The target is the bacterial cell division protein ZapB: MNSEAKTVLKNYSQLVDRIKKLIIVINKQNGIKRELQKKVEELEQKLNSRVIENETLELKEELKKVKHENKILKEKETHIKTKIERLAVKLEQLHL

The starting design is an 89-residue minibinder: GDDDDDDDDDDDYAREFIRLLKEMLYILKKAVDNDGNADDALKALERVVKKGNGKNFEKMLEAFAKKNPDSGDIIQELKDAIDELDEEA

Modelled complex:
């Protein structure tokens, strides 16, 4: 196998390893996102059904925190999707 | 007579390698869009990798490198982009 093909093989092997690791991270983040979305829905229902001032303040702070975490994960998801689409376009541009 | 051994096979080999790369990106895209578990995505990736590890895989690498003289850089660019995604994720 020639030198150029050996370089391609080495980079391909590293690419496969990186993709495996990224799949695990993405799946973990998707799970966390679902849990946070459920918490937002639960806290909003509690706020709609309660008028007790002390409990409402604690719920509002928790809701703000959970919404912030959810926003961060949604931004990461959008960035990942955009970069994957860009990589797919680059592959379409390869000459044969 | 002599069998005509196929330079046309180099084009097919290079296209098949690109197809493997595209399948891997598609698996990533599904993982992002799908709230499925990692096991399904990793099994799909394993099947794609097994398709590429056959007897013809060395020919695929050589054909891809020949057709795309900067091909090492392209694969490295993909790897670097995946590494950036991992840091952001």
């Amino acid at each position: 196998m020639n030198s150029e093909a050996k370089t391609v093989l080495k980079n391909y092997s590293q690419l496969v390893d990186r993709i495996k690791k990224l799949i695990i991270v993405i799946n973990k983040q998707n799970g966390i996102k679902r849990e946070l979305q459920k918490k937002v829905e639960e806290l909003e229902q509690k706020l709609n059904s309660r008028v007790i001032e002390n409990e409402t303040l604690e719920l509002k702070e928790e809701l703000k925190k959970v919404k912030h975490e959810n926003k961060i994960l949604k931004e990461k998801e959008t960035h990942i999707k955009t970069k994957i689409e860009r990589l797919a376009v680059k592959l379409e541009q390869l000459h044969l | 007579g002599d069998d005509d051994d196929d330079d046309d096979d180099d084009d097919d080999y290079a296209r098949e390698f690109i197809r493997l790369l595209k399948e891997m990106l598609y698996i990533l895209k599904k993982a992002v869009d799908n709230d499925g578990n990692a096991d399904d995505a990793l099994k799909a990736l394993e099947r794609v990798v097994k398709k590429g590890n056959g007897k013809n895989f060395e020919k695929m690498l050589e054909a891809f490198a020949k057709k795309n003289p900067d091909s090492g850089d392209i694969i490295q660019e993909l790897k670097d982009a995946i590494d950036e995604l991992d840091e952001e994720a």

The site spans two largely helical stretches of ZapB, roughly M1 to K33 and K76 to L96, where hydrophobic residues lie among charged and polar ones. The binder meets them with four helices. All structures and outcomes are computed, with each effect inferred by comparing predicted interfaces, and none is measured. Each candidate carries binder mutations made on the template, the best design so far, and is compared with it.

The first candidate, G36L/L61V/L85I, leaves predicted affinity about the same. In binder helix 4, I85 covers target L22, I80 and K83 just as leucine does. In helix 3, V61 keeps target V8 and exchanges L9 for A5, while L36, in a loop, finds no stable partner. The hydrophobic packing seems largely conserved, and the starting design remains the template.

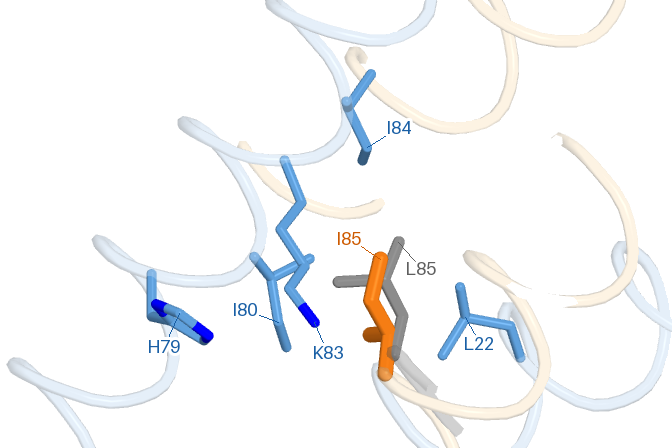
L85I near target L22, I80 and K83, with the old side chain gray, the new one orange and target residues blue. These views use one predicted model apiece and draw its polar contacts as dashes; only those that persist from model to model count as bonds in the text.

With L42M/L61M, predicted affinity decreases. In the template, L42 of helix 2 lies against target K20, I23 and I24, and L61 against target V8 and L9. Methionine is also hydrophobic, but longer and more flexible, and may fit one of these places less well. The candidate cannot be placed reliably on the target, so its contacts offer no test of this idea.

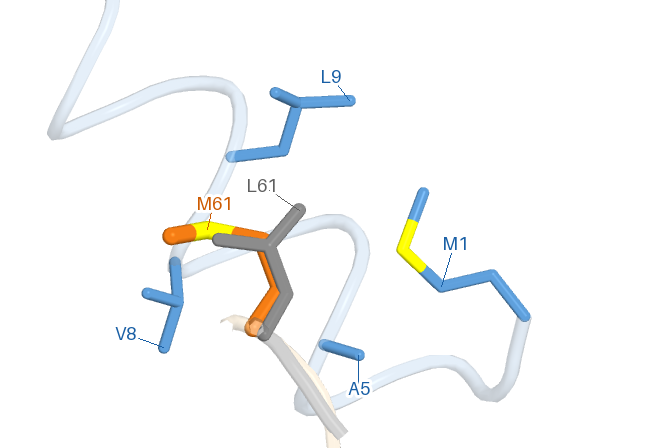
L61M with target M1, A5, V8 and L9.

I75V/E77D has no appreciable effect on predicted affinity and is not retained. Both mutations shorten a helix 4 side chain without changing its character. V75 still touches target N11 and adds Y12, and D77 preserves the salt bridge to target K90.

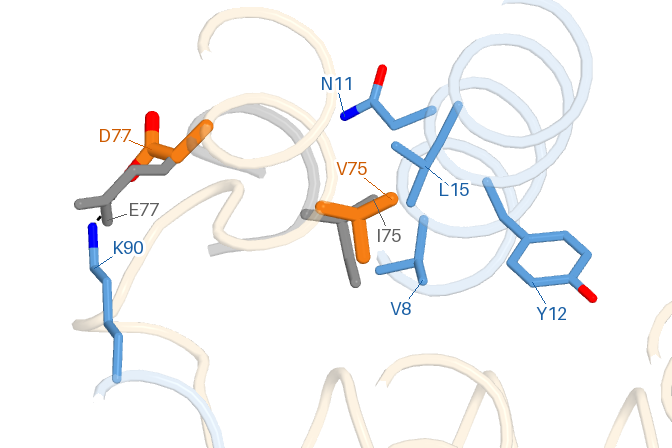
I75V/E77D with target V8, N11, Y12, L15 and K90.

Predicted affinity also holds steady for N37D/E58L, and the template stands. The binder's loop residue N37 only grazes target N27, and aspartate makes no lasting contact. L58 rests on target M1 as glutamate does, while binder E62 loses target M1 and A5. Extra hydrophobicity at this end of the site brings no evident benefit.

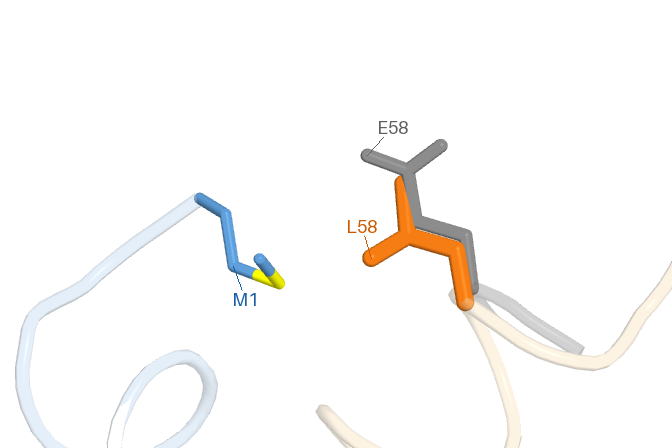
E58L beside target M1.

L61M/E62D decreases predicted affinity. The original helix 3 residues together cover target M1, A5, V8 and L9, but the candidate's binding geometry is too uncertain to show what replaces these contacts. L61M has now appeared in two weaker predictions, which casts suspicion on it, although it has a companion mutation each time.

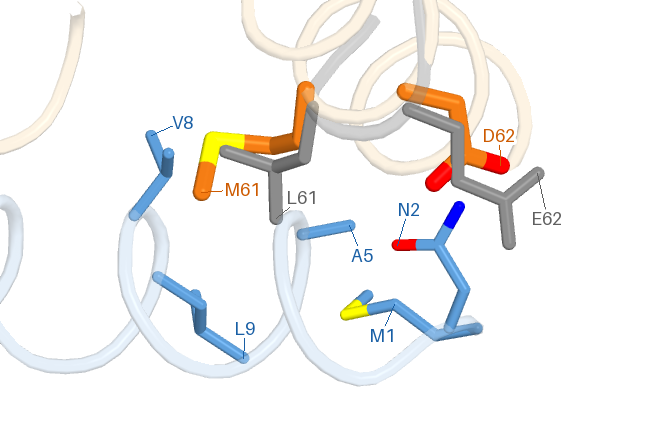
L61M/E62D with target M1, N2, A5, V8 and L9.

For L28W/A38F/L45F, predicted affinity decreases, and no dependable model of the complex emerges. In the template, L28 of helix 1 sits among target L22, I23 and I84. In helix 2, A38 meets target N27, and L45 meets target I19 and K20. Large, rigid aromatic rings may crowd surfaces that smaller side chains already fill.

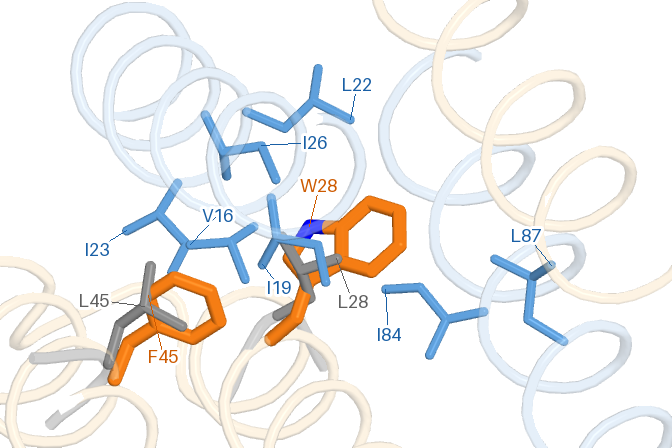
L28W and L45F with target I19, L22, I23 and I84.

K22L/D33E increases predicted affinity and becomes the template. In helix 1, binder K22 touches target L91 and forms a salt bridge with target E92. Leucine gives up the bridge but lies across target A88, L91 and E92, plausibly a better match for this partly hydrophobic patch. E33 keeps the salt bridge to target K81, though it approaches the like charge of target E85. The contacts point toward the leucine, but the pair is tested together.

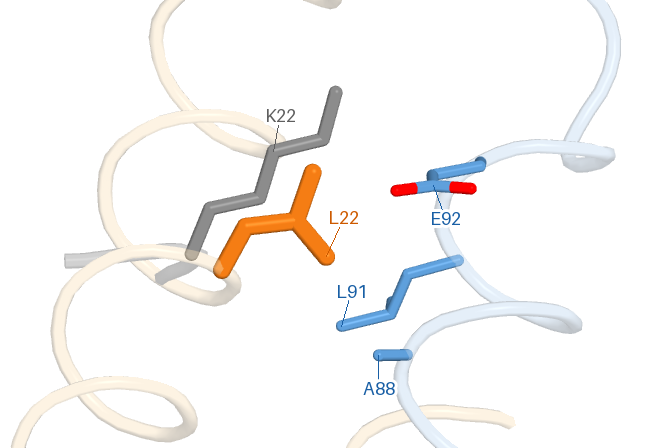
K22L with target A88, L91 and E92.

G72A/K79I/A89L brings an increase in predicted affinity, and all three mutations are carried forward. Binder K79 hydrogen bonds to target Q14 but holds a positive charge near target R18. Isoleucine loses both the bond and the likely repulsion, and packs along target N11, Q14, L15 and R18. Also in helix 4, A72 adds contact with target T7 and a backbone hydrogen bond to N11, and alanine generally suits a helix better than glycine. At the binder's C-terminus, L89 reaches target V25 and I80, where alanine has no steady partner. Any of these changes could contribute.

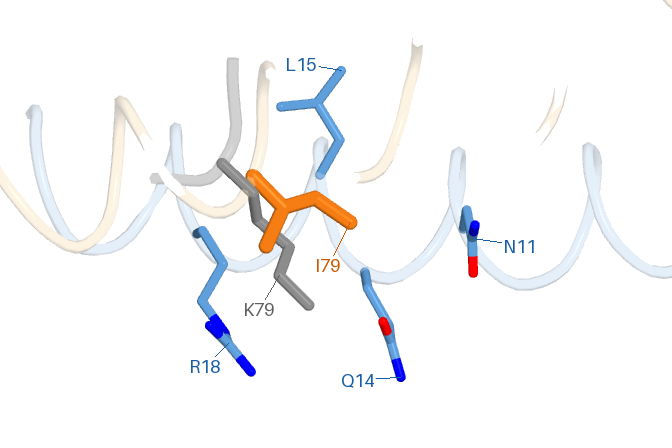
K79I with target N11, Q14, L15 and R18.

Predicted affinity decreases with L25D/I82A. In helix 1, L25 covers target L87 and A88, whereas aspartate touches I84 and A88, bringing a charge onto a nonpolar surface. In helix 4, I82 packs against target R18, I19 and L22, which alanine is too short to cover. Both mutations remove hydrophobic bulk from the middle of the interface, a likely cause of the loss.

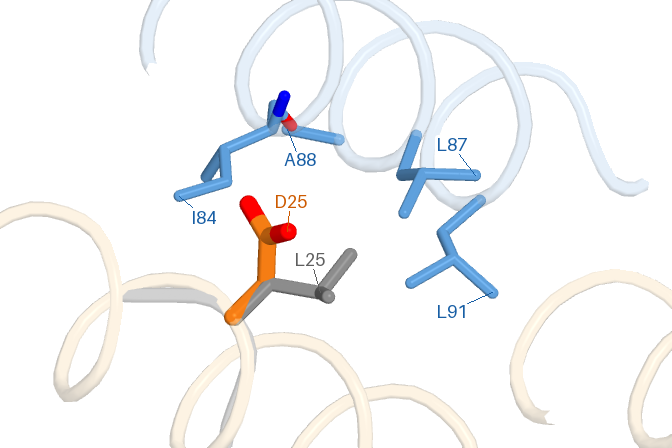
L25D with target I84, L87, A88 and L91.

I18P/E62G produces a large decrease in predicted affinity. Binder I18 packs against target L91, which proline only brushes, and G62 retains little of glutamate's contact with target M1 and A5. Proline cannot donate a backbone hydrogen bond and glycine loosens the chain, so helices 1 and 3 may be destabilized. Consistent with a wider disturbance, binder M24, L61 and F64 also lose contacts.

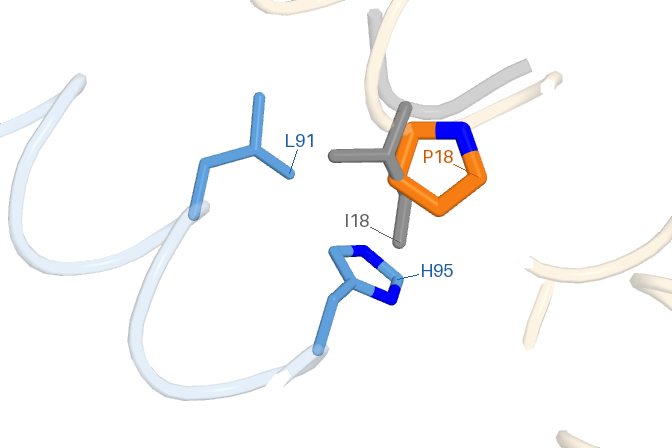
I18P with target L91 and H95.

With L45S/L61W/Q76L, predicted affinity decreases sharply, and the binder's placement becomes uncertain. Serine is probably too small and polar to replace L45 against target I19 and K20, while tryptophan may be too bulky where L61 meets target M1 and L9. Binder Q76, in helix 4, only skims target N11 and Q14, making it a less obvious cause.

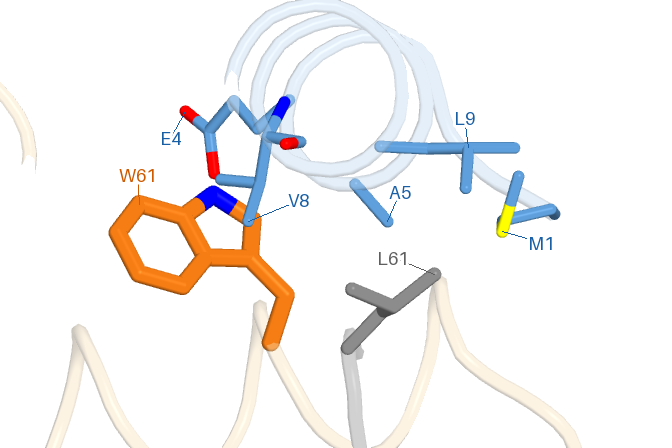
L61W laid onto the template's pose, with target M1, E4, A5, V8 and L9.

E33D/L61V/A72S leaves predicted affinity essentially unchanged and is set aside. D33 keeps the salt bridge to target K81, so either acid appears to serve. V61 contacts target A5, V8 and L9 and is again tolerated. S72 retains the backbone bond to target N11 and adds hydrogen bonds to target E4, but these yield no net gain, perhaps because water competes for the same groups.

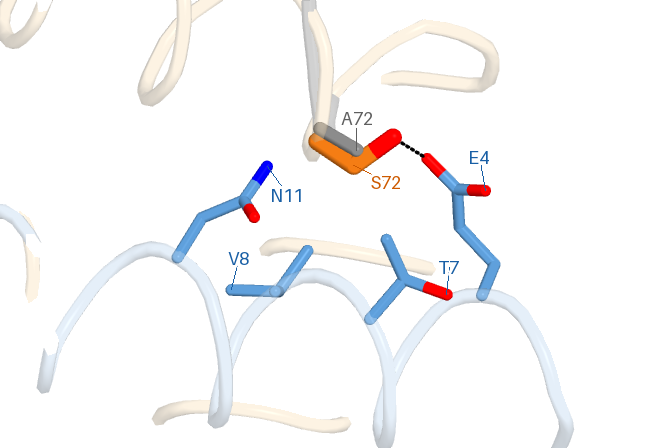
A72S with target E4, T7, V8 and N11.

For L42A/E88R, predicted affinity is about level, so the template is kept. A42 loses leucine's packing on target K20 and I23. At the end of helix 4, R88 gives up glutamate's salt bridge to target K83, still hydrogen bonds to H79, and adds a backbone bond to K76. Either the lost contacts matter little or the new ones compensate.

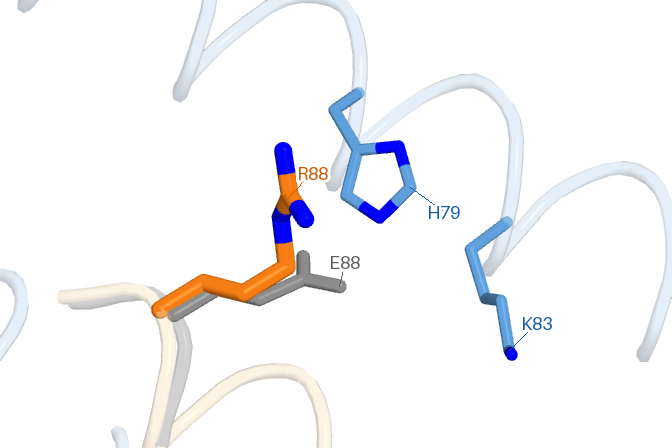
E88R with target H79 and K83.

D11K/A81G makes no clear difference to predicted affinity and is not adopted. Position 11 in helix 1 is peripheral: aspartate has no steady contact, and lysine only just reaches target L96. In helix 4, G81 loses most of alanine's packing on target L87, apparently at little cost.

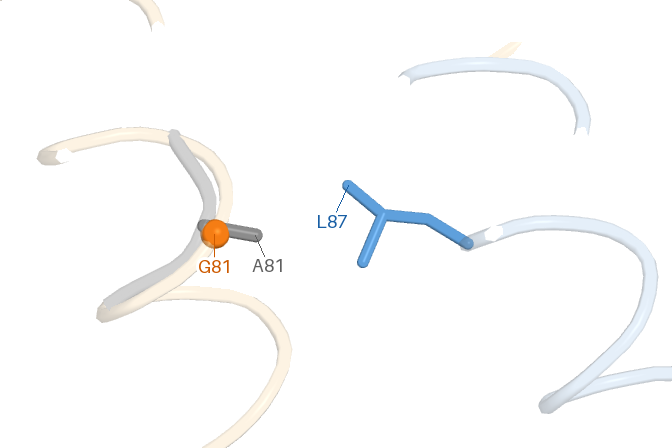
A81G beside target L87.

Predicted affinity increases with L28I/E88M, which becomes the template. I28 keeps target L22 and I84 and exchanges I26 for I19, changing shape without adding bulk. M88 gives up glutamate's polar links to target H79 and K83, but lies along K76, H79 and I80, with a backbone hydrogen bond to K76. Binder L25, V32 and L89 also gain contacts. Closer nonpolar packing around target I80 and I84 is a plausible explanation, though neither mutation is isolated.

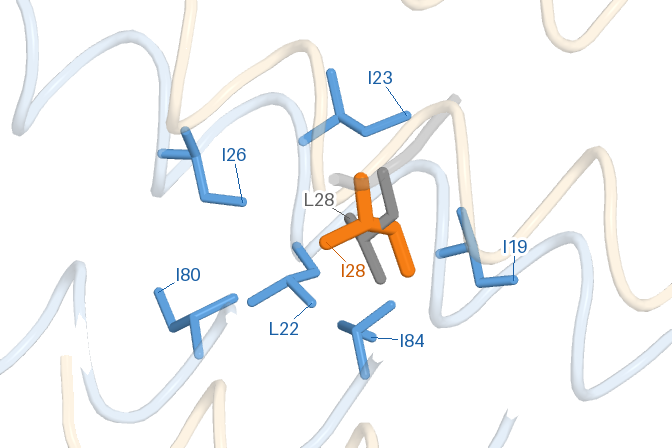
L28I with target I19, L22, I26, I80 and I84.

M24Q/I82V decreases predicted affinity markedly and leaves no trustworthy structure of the complex. In the template, M24 of helix 1 spans target Y12, L15, V16 and I19, a hydrophobic surface that probably suits a polar amide poorly. Valine shortens the side chain that covers target R18, I19 and L22. Both mutations could therefore weaken packing around target I19.

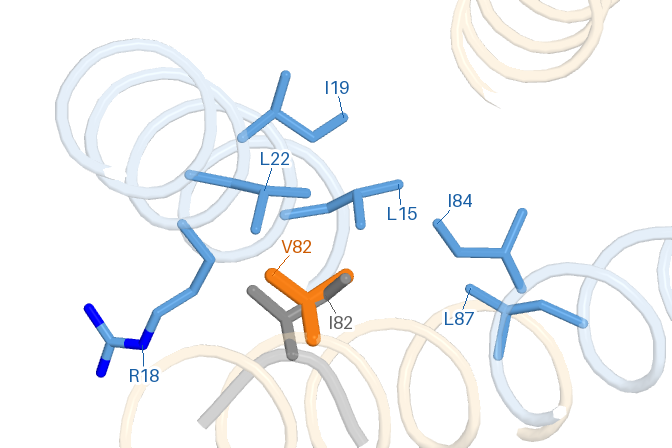
I82V with target L15, R18, I19 and L22.

L25H/Q76N gives a steep decrease in predicted affinity. H25 still touches target I84 and A88 and hydrogen bonds to the I84 backbone, but loses leucine's contact with L87. Binder I18 and L22 also lose packing around target A88, L91 and E92. N76 gains a hydrogen bond to target N11, where glutamine makes only a glancing contact. As with aspartate, a polar residue at position 25 seems a poor substitute for leucine, even when it finds a bonding partner.

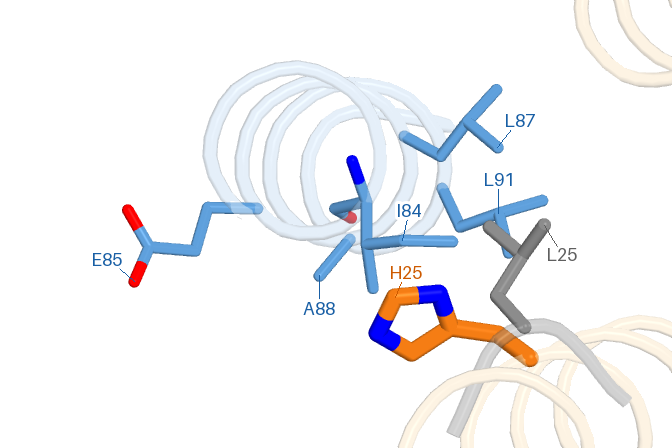
L25H with target I84, L87, A88 and L91.

The best design carries K22L/L28I/D33E/G72A/K79I/E88M/A89L. Its interface is modelled with confidence, and its predicted affinity is far higher than that of the starting design.

Its sequence is: GDDDDDDDDDDDYAREFIRLLLEMLYIIKKAVENDGNADDALKALERVVKKGNGKNFEKMLEAFAKKNPDSADIIQELIDAIDELDEML

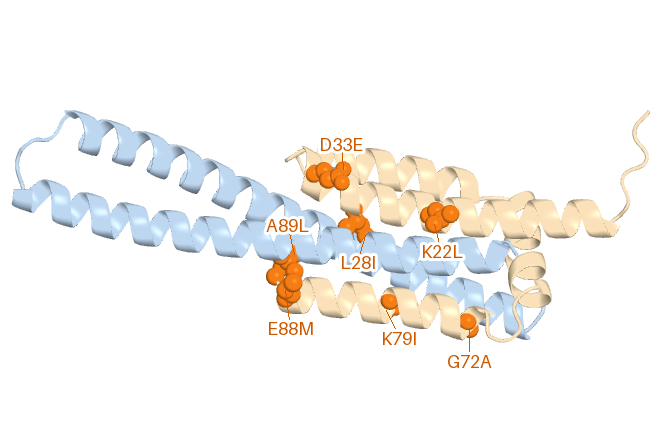
The final complex, with the target pale blue, the binder pale orange and side chains that differ from the start as orange spheres.

Against ZapB, the predictions favor broad hydrophobic coverage by medium-sized side chains. Binder M24, I28, L45 and I82 surround target I19, while I18, L22 and L25 follow the target helix from I84 to H95. The untested binder residues F17, L21 and L78 extend this core onto target Y12, L15 and L91. Gains accompany nonpolar replacements for charged residues at binder positions 22, 79 and 88, together with a small residue at 72 and leucine at 89. Leucine or valine suits position 61, and acids at 33 and 77 complement target K81 and K90.

The predictions disfavor polar residues at binder positions 24, 25 and 45, shorter side chains at 82, aromatics at 28, 45 and 61, methionine at 61, and proline within helix 1. These preferences are inferred from combined mutations, so individual contributions remain uncertain. Overall, the computed affinity responds better to well-fitted nonpolar packing than to additional hydrogen bonds.